The target is a bacterial DUF503 domain-containing protein, possibly a single domain of it: MKVGLLRVALHVPASGSLKHKRRYLQSLKQRIRGKFNVSVAEVGSQDLWQRIDLGVAMVGGDAAYIDQVFTEVVKVIGRQADVDVLEEAREFL

The starting antibody Fv, numbered sequentially along each chain, is: VH: QVQLQQSGAELMKPGASVKISCKATGYTFTKYAIEWVKQRPGHGLEWIGEIEPEAGTPHYNEKFKGKATFTADKSSNTAYMQLSSLTSEDSAVYYCARDNDDLEISFPYWGQGTSVTVSS VL: DIKMTQSPSSMYASLGERVTITCKASQDFLDGLNWFQQKPGKSPKTLIYRADNLADGVPSRFSGSGSGQDYSLTISSLEYEDMGIYYCLQDIMIPETFGSGTKLEIK

In silico complex, binder last:
Amino acid sequence: MKVGLLRVALHVPASGSLKHKRRYLQSLKQRIRGKFNVSVAEVGSQDLWQRIDLGVAMVGGDAAYIDQVFTEVVKVIGRQADVDVLEEAREFL
Amino acid sequence: QVQLQQSGAELMKPGASVKISCKATGYTFTKYAIEWVKQRPGHGLEWIGEIEPEAGTPHYNEKFKGKATFTADKSSNTAYMQLSSLTSEDSAVYYCARDNDDLEISFPYWGQGTSVTVSS
Amino acid sequence: DIKMTQSPSSMYASLGERVTITCKASQDFLDGLNWFQQKPGKSPKTLIYRADNLADGVPSRFSGSGSGQDYSLTISSLEYEDMGIYYCLQDIMIPETFGSGTKLEIK
């Protein structure tokens, strides 16, 4: 049994208010949950309007498979308009 | 029951200013943003911006910065939009609407509209 | 700014006909696409939120679909009361942007 952790820091310049940031974040979480069997949450920077620190977790039998899923999650994030990925870190337990 | 009641129609001269009110009842006024929308015939709907009434924090569409100014009075549960330096292009129906904070229904409540006519 | 290109700009349809109105976004904005109906002399009314969720009190003949940049509003069987102007709105990115509208008329 393996547990994968993915942390992604995002810059979202078009989120000009906490309301629009929360809306963006919840919509992104729904997109990710709709495509992948993962846990997704904001794990930092909750009070910043233009930054999201996103945490993704997955359990599986094979770390290589989890890593492939995380690569696809990052591709989904990277397809979003006006979003810059600032940091990406993966960890397997 | 949620209601947004707007002030009445205004006939204005070019160069003047007008202030439109939007009185909210039936919910906690400070909980939700008040949105402002412009509708000119032939131009559809246009988002002017919003105000978060708790702190009085406005967020403007860049096109309307310097034209529109939002305020909110928590004691009367009333939001205001002031339009300055009126021209004929400001002749429109202006709506206030209440929005929600997250993935709930968008713009569930609208005011009845305020017609502003700027004469030449 | 995200541009919302709505089509058609106007249309005629018969009672009972299936009607589809489309909205194309210049960018993907995470499916924060909403549909509104405006009848003459009235305020807009929300029909669909977040692409495919039917608002309370809206008849089940209305449905929304789409993802990414391409969205549709469908009326499965047109009724006389469905006449009006339909608008899409993205509400994720500032500025929030409406489509140009579709005027729906019944023959």
């Amino acid at each position: 049994m393996k547990v994968g952790l993915l942390r992604v820091a995002l810059h979202v310049p078009a989120s000009g208010s906490l309301k629009h940031k929360r809306r963006y974040l919840q919509s992104l979480k729904q997109r990710i949950r709709g495509k992948f069997n993962v846990s997704v949450a904001e794990v930092g920077s909750q009070d910043l309007w233009q930054r999201i620190d996103l945490g993704v977790a997955m359990v599986g039998g094979d770390a290589a498979y989890i890593d492939q899923v995380f690569t696809e999650v990052v591709k989904v994030i990277g397809r979003q308009a006006d979003v810059d990925v600032l940091e990406e870190a993966r960890e397997f337990l | 029951q949620v209601q947004l009641q707007q002030s009445g129609a205004e006939l204005m001269k070019p160069g003047a200013s007008v202030k439109i009110s939007c009185k909210a009842t039936g919910y906690t006024f400070t909980k939700y943003a008040i949105e402002w929308v412009k509708q000119r015939p032939g131009h559809g709907l246009e988002w002017i911006g919003e105000i978060e009434p708790e702190a009085g924090t406005p967020h403007y569409n860049e096109k309307f910065k310097g034209k529109a100014t939002f305020t909110a009075d928590k004691s009367s549960n009333t939001a205001y939009m002031q339009l300055s330096s009126l021209t004929s292009e400001d002749s429109a129906v202006y709506y206030c609407a209440r929005d929600n904070d997250d993935l709930e229904i968008s713009f569930p409540y609208w005011g009845q509209g305020t017609s502003v006519t700027v004469s030449s | 700014d995200i541009k919302m290109t709505q089509s058609p700009s106007s249309m005629y349809a018969s009672l009972g006909e299936r009607v589809t109105i489309t909205c194309k976004a210049s960018q993907d904005f995470l499916d924060g696409l909403n549909w509104f109906q405006q009848k003459p002399g009235k305020s807009p009314k929300t029909l669909i939120y977040r692409a495919d969720n039917l608002a309370d009190g809206v008849p089940s003949r209305f449905s929304g679909s789409g993802s990414g940049q391409d969205y549709s509003l469908t009326i499965s069987s047109l009724e006389y009361e469905d006449m009006g102007i339909y608008y899409c709105l993205q509400d994720i990115m500032i500025p929030e942007t409406f489509g140009s509208g579709t005027k729906l008329e019944i023959k």

All structures and changes in binding described here are predictions, not measurements.

Problem. VL L30 nestles against target Y24, S27, L28, R31 and Q80, while VL R50 grazes target Q30. How does the mutant VL L30→Y, VL R50→Y compare with the starting template?

Solution. Predicted affinity falls, and the template stays. No reliable pose emerges. Tyrosine may be too bulky for the leucine's niche, though either mutation could be responsible.

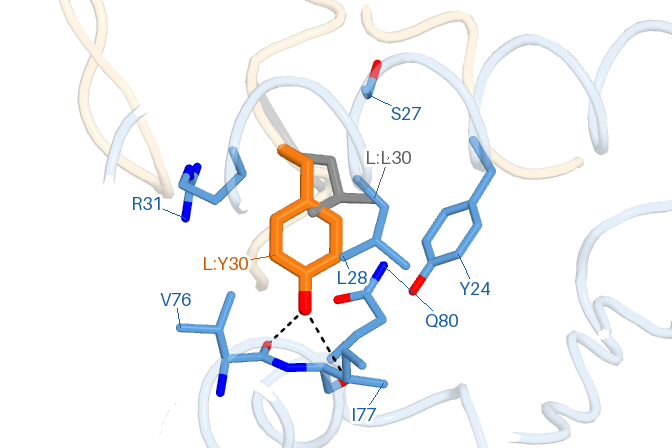
VL L30→Y near target Y24, S27, L28 and R31, with the old side chain gray, the new one orange and target residues blue. In every panel, a dashed line is a polar contact in that particular model; the text goes by what most predictions agree on, which may be fewer bonds.

Problem. The backbone of VH N100 hydrogen-bonds to target R23, and VL D28 forms a salt bridge with target R31. What follows from VH N100→Y with VL D28→E?

Solution. Predicted affinity falls sharply, leaving the template unchanged. The pose is uncertain. Glutamate keeps the charge, so its extra length or the tyrosine's bulk may be the difficulty.

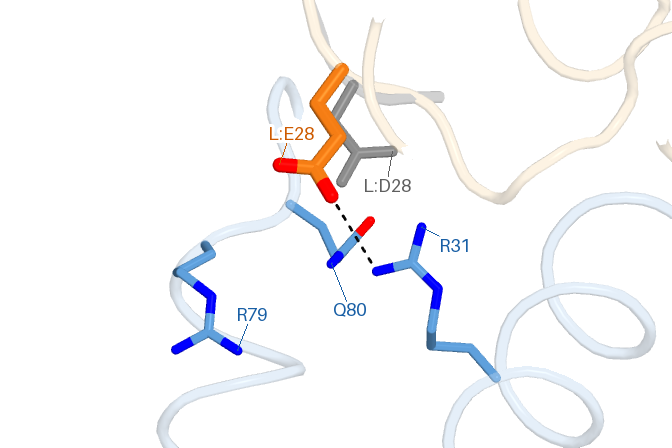
VL D28→E beside target R31, R79 and Q80.

Problem. VH H59 hydrogen-bonds to the backbone of target G16 and rests against target S17 and W49. VH D102 brushes target R23. What do VH H59→S and VH D102→Y do?

Solution. They bring a large fall in predicted affinity and are discarded. With no dependable pose, lost histidine contacts and lost negative charge are both plausible causes.

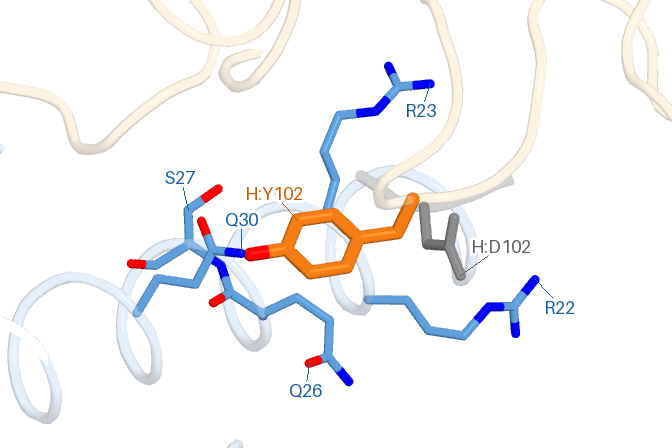
VH D102→Y, overlaid on the template's pose, near target R22, R23 and Q26.

Problem. VL G32 makes no lasting contact with the target. How does VL G32→V fare?

Solution. Predicted affinity rises, and this mutant becomes the template. The valine lies against target R23. Arginine has a hydrocarbon stem below its charged tip, and a small branched side chain probably supplies packing that glycine cannot.

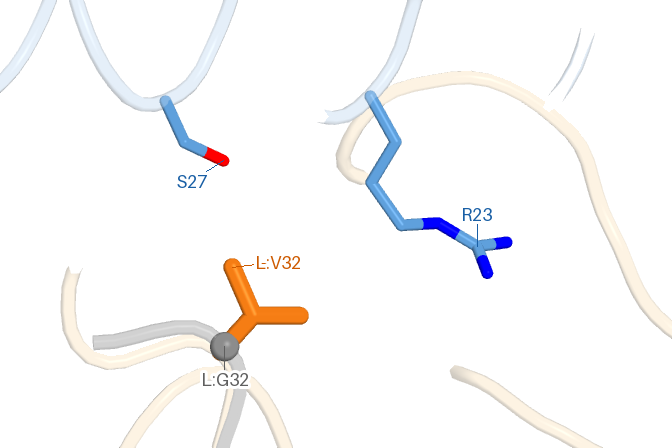
VL G32→V beside target R23 and S27.

Problem. VH E52 skims target S17 and K19, VH L103 leans on target Q26 and Q30, and VL R50 grazes that same Q30. What about VH E52→R, VH L103→I and VL R50→F?

Solution. The template stands, as predicted affinity falls steeply. The mutant cannot be placed reliably. An arginine near target K19 could repel it, but the mutations are not tested separately.

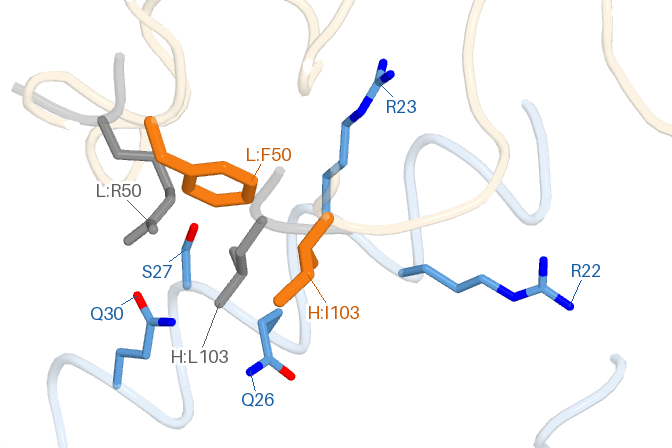
VH L103→I and VL R50→F near target R23, Q26 and Q30.

Problem. In the template, VH D102 makes a backbone hydrogen bond to target R23. What does VH D102→L do?

Solution. Predicted affinity falls, so aspartate stays. The pose is unresolved. Leucine retains the backbone, which suggests that the side chain matters too, perhaps as a negative charge near target R22 and R23.

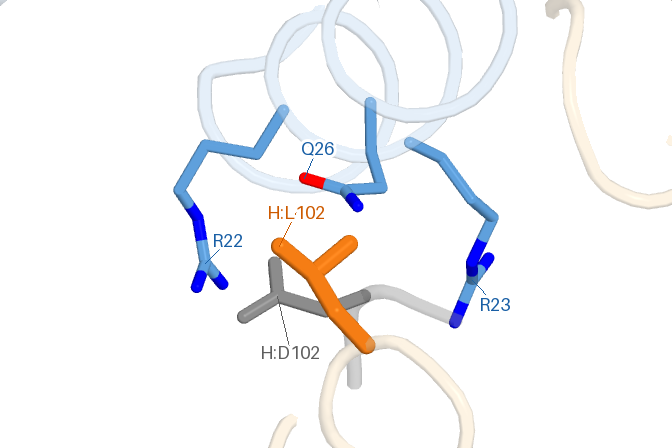
VH D102→L near target R22, R23 and Q26.

Problem. VL L30 still sits among target Y24, S27, L28, R31 and Q80. What is the effect of VL L30→S?

Solution. This mutation alone makes predicted affinity fall sharply, and it is dropped. No trustworthy pose results, but small, polar serine probably leaves a partly hydrophobic niche unfilled.

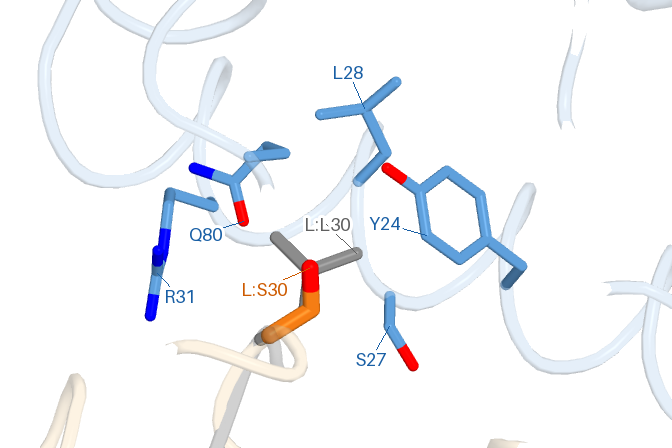
VL L30→S, overlaid on the template's pose, among target Y24, S27, L28, R31 and Q80.

Problem. VH H59 touches target S17, and VL D31 pairs with target R31. VL D91 holds target R23 by a salt bridge and a backbone hydrogen bond. How do VH H59→F, VL D31→Y and VL D91→W fare?

Solution. Predicted affinity falls far below that of the template, which is retained. The placement is uncertain. Large aromatics may crowd the interface while removing acids that face arginines.

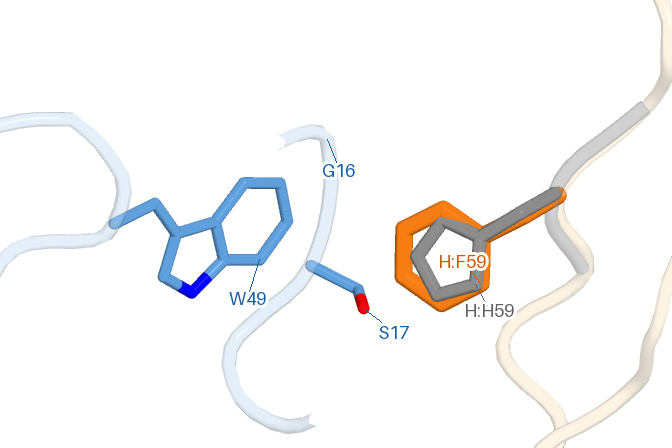
VH H59→F, overlaid on the template's pose, near target G16, S17 and W49.

Problem. VL D91 has those same bonds to target R23, and VL M93 lies against target Y24. What follows from VL D91→S with VL M93→K?

Solution. Predicted affinity rises, and both mutations enter the template. Serine gives up the salt bridge but hydrogen-bonds to target R23, keeping the backbone bond too. Lysine reaches target D82, packing against it and forming a salt bridge, while VL D28 gains a hydrogen bond to target Q80. The new charge pair may help, although neither mutation is isolated.

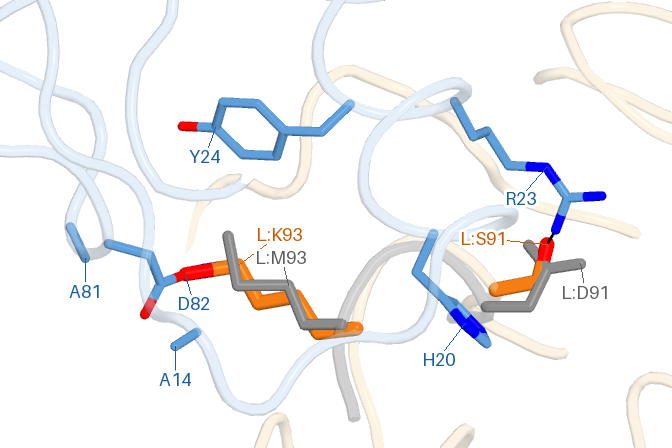
VL M93→K and VL D91→S near target R23, Y24 and D82.

Problem. VH P58 has no persistent target contact, while VL I94 rests against target G16 and H20. What do VH P58→T and VL I94→S do?

Solution. A large fall in predicted affinity rules them out. Threonine makes no steady contact either, and serine only skims target A14, G16 and H20. VH H59 gains packing with target G16, but VL K93 loses its packing with target D82. Losing the isoleucine's bulk is a likely cause.

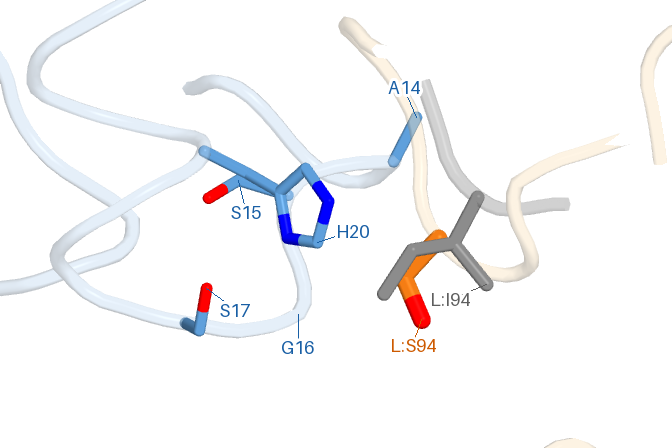
VL I94→S beside target A14, G16 and H20.

Problem. VH I105 makes no steady target contact, and VL I94 still meets target G16 and H20. How does VH I105→Y with VL I94→S compare?

Solution. Predicted affinity again falls steeply, and the template holds. Tyrosine brushes target R23, and serine has only glancing contacts. VL E96 gains a salt bridge to target R23, while VL V32 loses its packing there. Both mutants carrying VL I94→S fare badly, which points toward the serine.

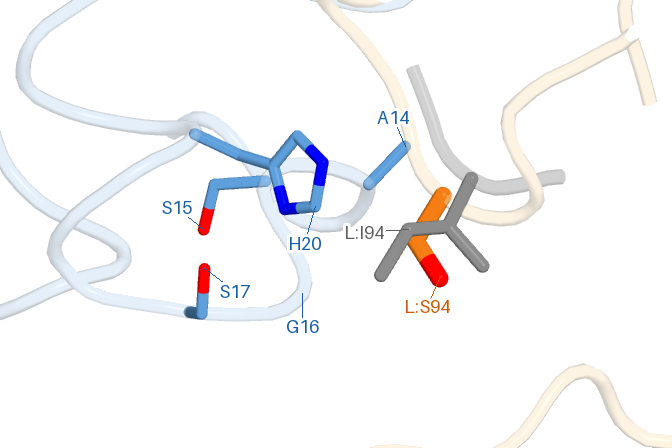
VL I94→S near target A14, S15, G16 and H20.

Problem. VH S106 grazes target R23, and VL L30 fills its niche by target Y24 and L28. What comes of VH S106→W with VL L30→Q?

Solution. Predicted affinity falls sharply, and neither is kept. No convincing pose appears. Glutamine is close to leucine in size but polar, so it may suit the niche poorly, and tryptophan could add crowding.

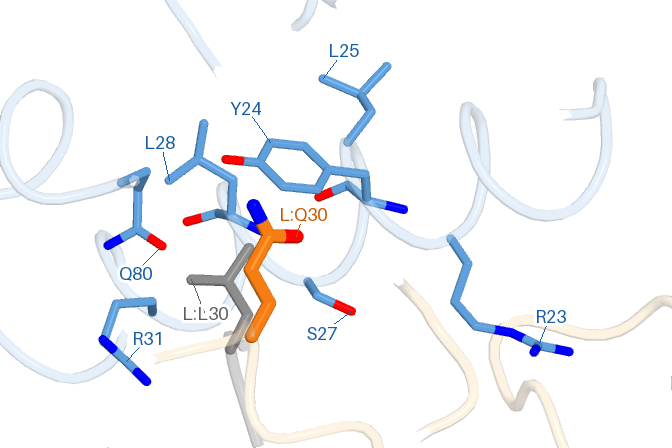
VL L30→Q, overlaid on the template's pose, near target Y24, S27, L28 and R31.

Problem. VH S106 brushes target R23, VL R50 now hydrogen-bonds to target Q30, and VL K93 pairs with target D82. What about VH S106→Y, VL R50→L and VL K93→Y?

Solution. The template stays, since predicted affinity falls a long way. The pose is unreliable, but leucine cannot supply the arginine's hydrogen bond, nor tyrosine the lysine's salt bridge. Either loss could contribute.

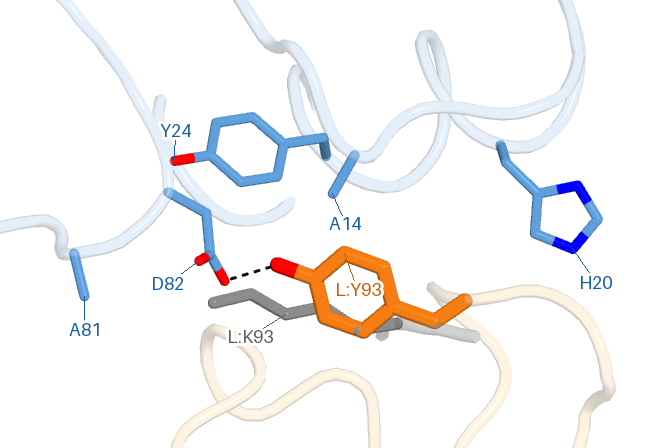
VL K93→Y near target Y24, A81 and D82.

Problem. VH N100 bonds to target R23 through its backbone, VL D28 engages target R31 and Q80, and VL I94 meets target G16 and H20. How do VH N100→L, VL D28→G and VL I94→Q fare?

Solution. Predicted affinity falls heavily, and all are set aside. Without a firm pose, the missing acid and the polar replacement for isoleucine remain only suspects.

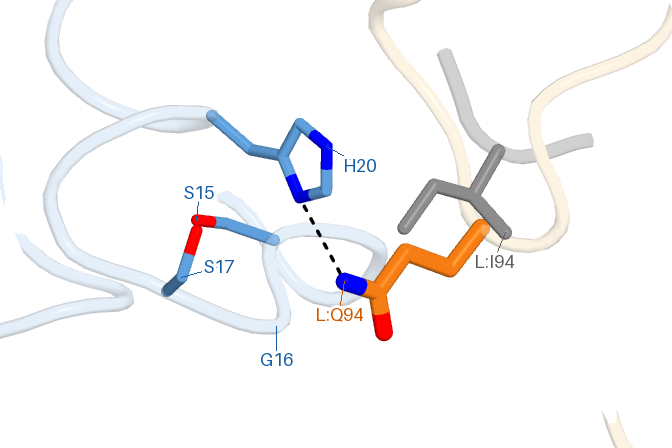
VL I94→Q near target G16, S17 and H20.

Problem. VH A33 lightly touches target K19, while VH I105 and VL F29 have no steady target contacts. What follows from VH A33→D, VH I105→Y and VL F29→I?

Solution. Predicted affinity rises, and the template takes all three. Aspartate lies against target K19 and forms a salt bridge with it, while the salt bridge from VL E96 moves from target K19 to R23. The other new side chains make no lasting target contact. Charge pairing is the likeliest explanation, though it is not isolated. VH I105→Y appears tolerable here, strengthening the earlier case against VL I94→S.

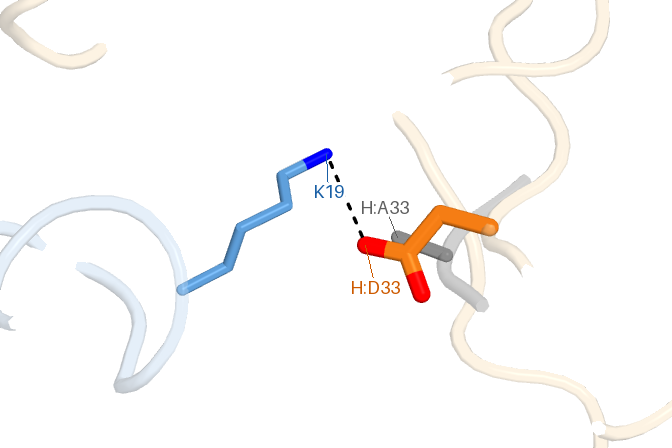
VH A33→D beside target K19.

Problem. VH D102 now has a salt bridge to target R22, a backbone hydrogen bond to target R23 and packing against target Q26. VL L30 remains in its niche. What do VH D102→Y and VL L30→N do?

Solution. Predicted affinity falls sharply, so the template is kept. The pose is indeterminate. Removing the acid and making the leucine's position polar could both contribute, consistent with the earlier single mutations.

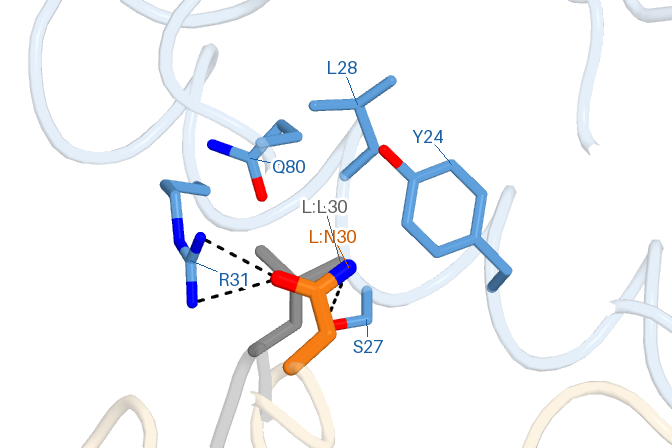
VL L30→N among target Y24, S27, L28, R31 and Q80.

The best design carries VH A33→D and I105→Y with VL F29→I, G32→V, D91→S and M93→K. Its predicted affinity is far above that of the starting antibody, and its modelled interface is moderately confident.

Its sequence is: VH: QVQLQQSGAELMKPGASVKISCKATGYTFTKYDIEWVKQRPGHGLEWIGEIEPEAGTPHYNEKFKGKATFTADKSSNTAYMQLSSLTSEDSAVYYCARDNDDLEYSFPYWGQGTSVTVSS VL: DIKMTQSPSSMYASLGERVTITCKASQDILDVLNWFQQKPGKSPKTLIYRADNLADGVPSRFSGSGSGQDYSLTISSLEYEDMGIYYCLQSIKIPETFGSGTKLEIK

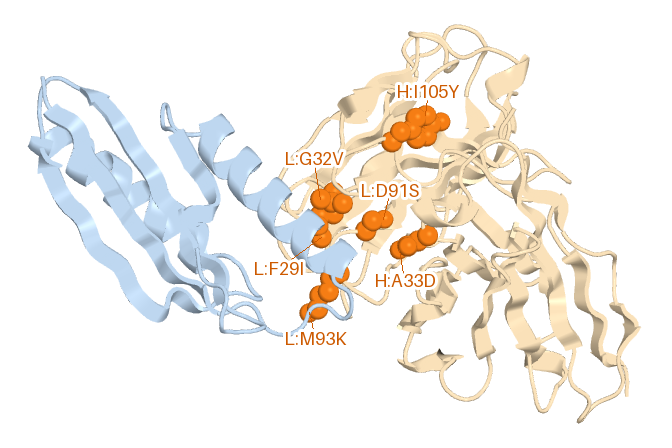
The final complex, with the target pale blue, the antibody pale orange and side chains that differ from the start as orange spheres.

Against this target, the predictions favor acids facing its basic helical surface. VH D33, E35, E50 and D99 surround target K19, and VH D101 and D102 meet target R22. VH D99 and VL E96 pair with target R23, and VL D28 and D31 with target R31. Charge can be traded in places: small, polar VL S91 serves at target R23 in a design where VL K93 reaches acidic target D82.

The predictions also favor modest aliphatic side chains: VL L30 by target Y24 and L28, VL V32 against target R23, and VL I94 against target G16 and H20. They disfavor polar replacements at VL 30 and 94 and loss of the acid at VH 102. Mutants that put large aromatics at contact positions also fare poorly, though always alongside other mutations.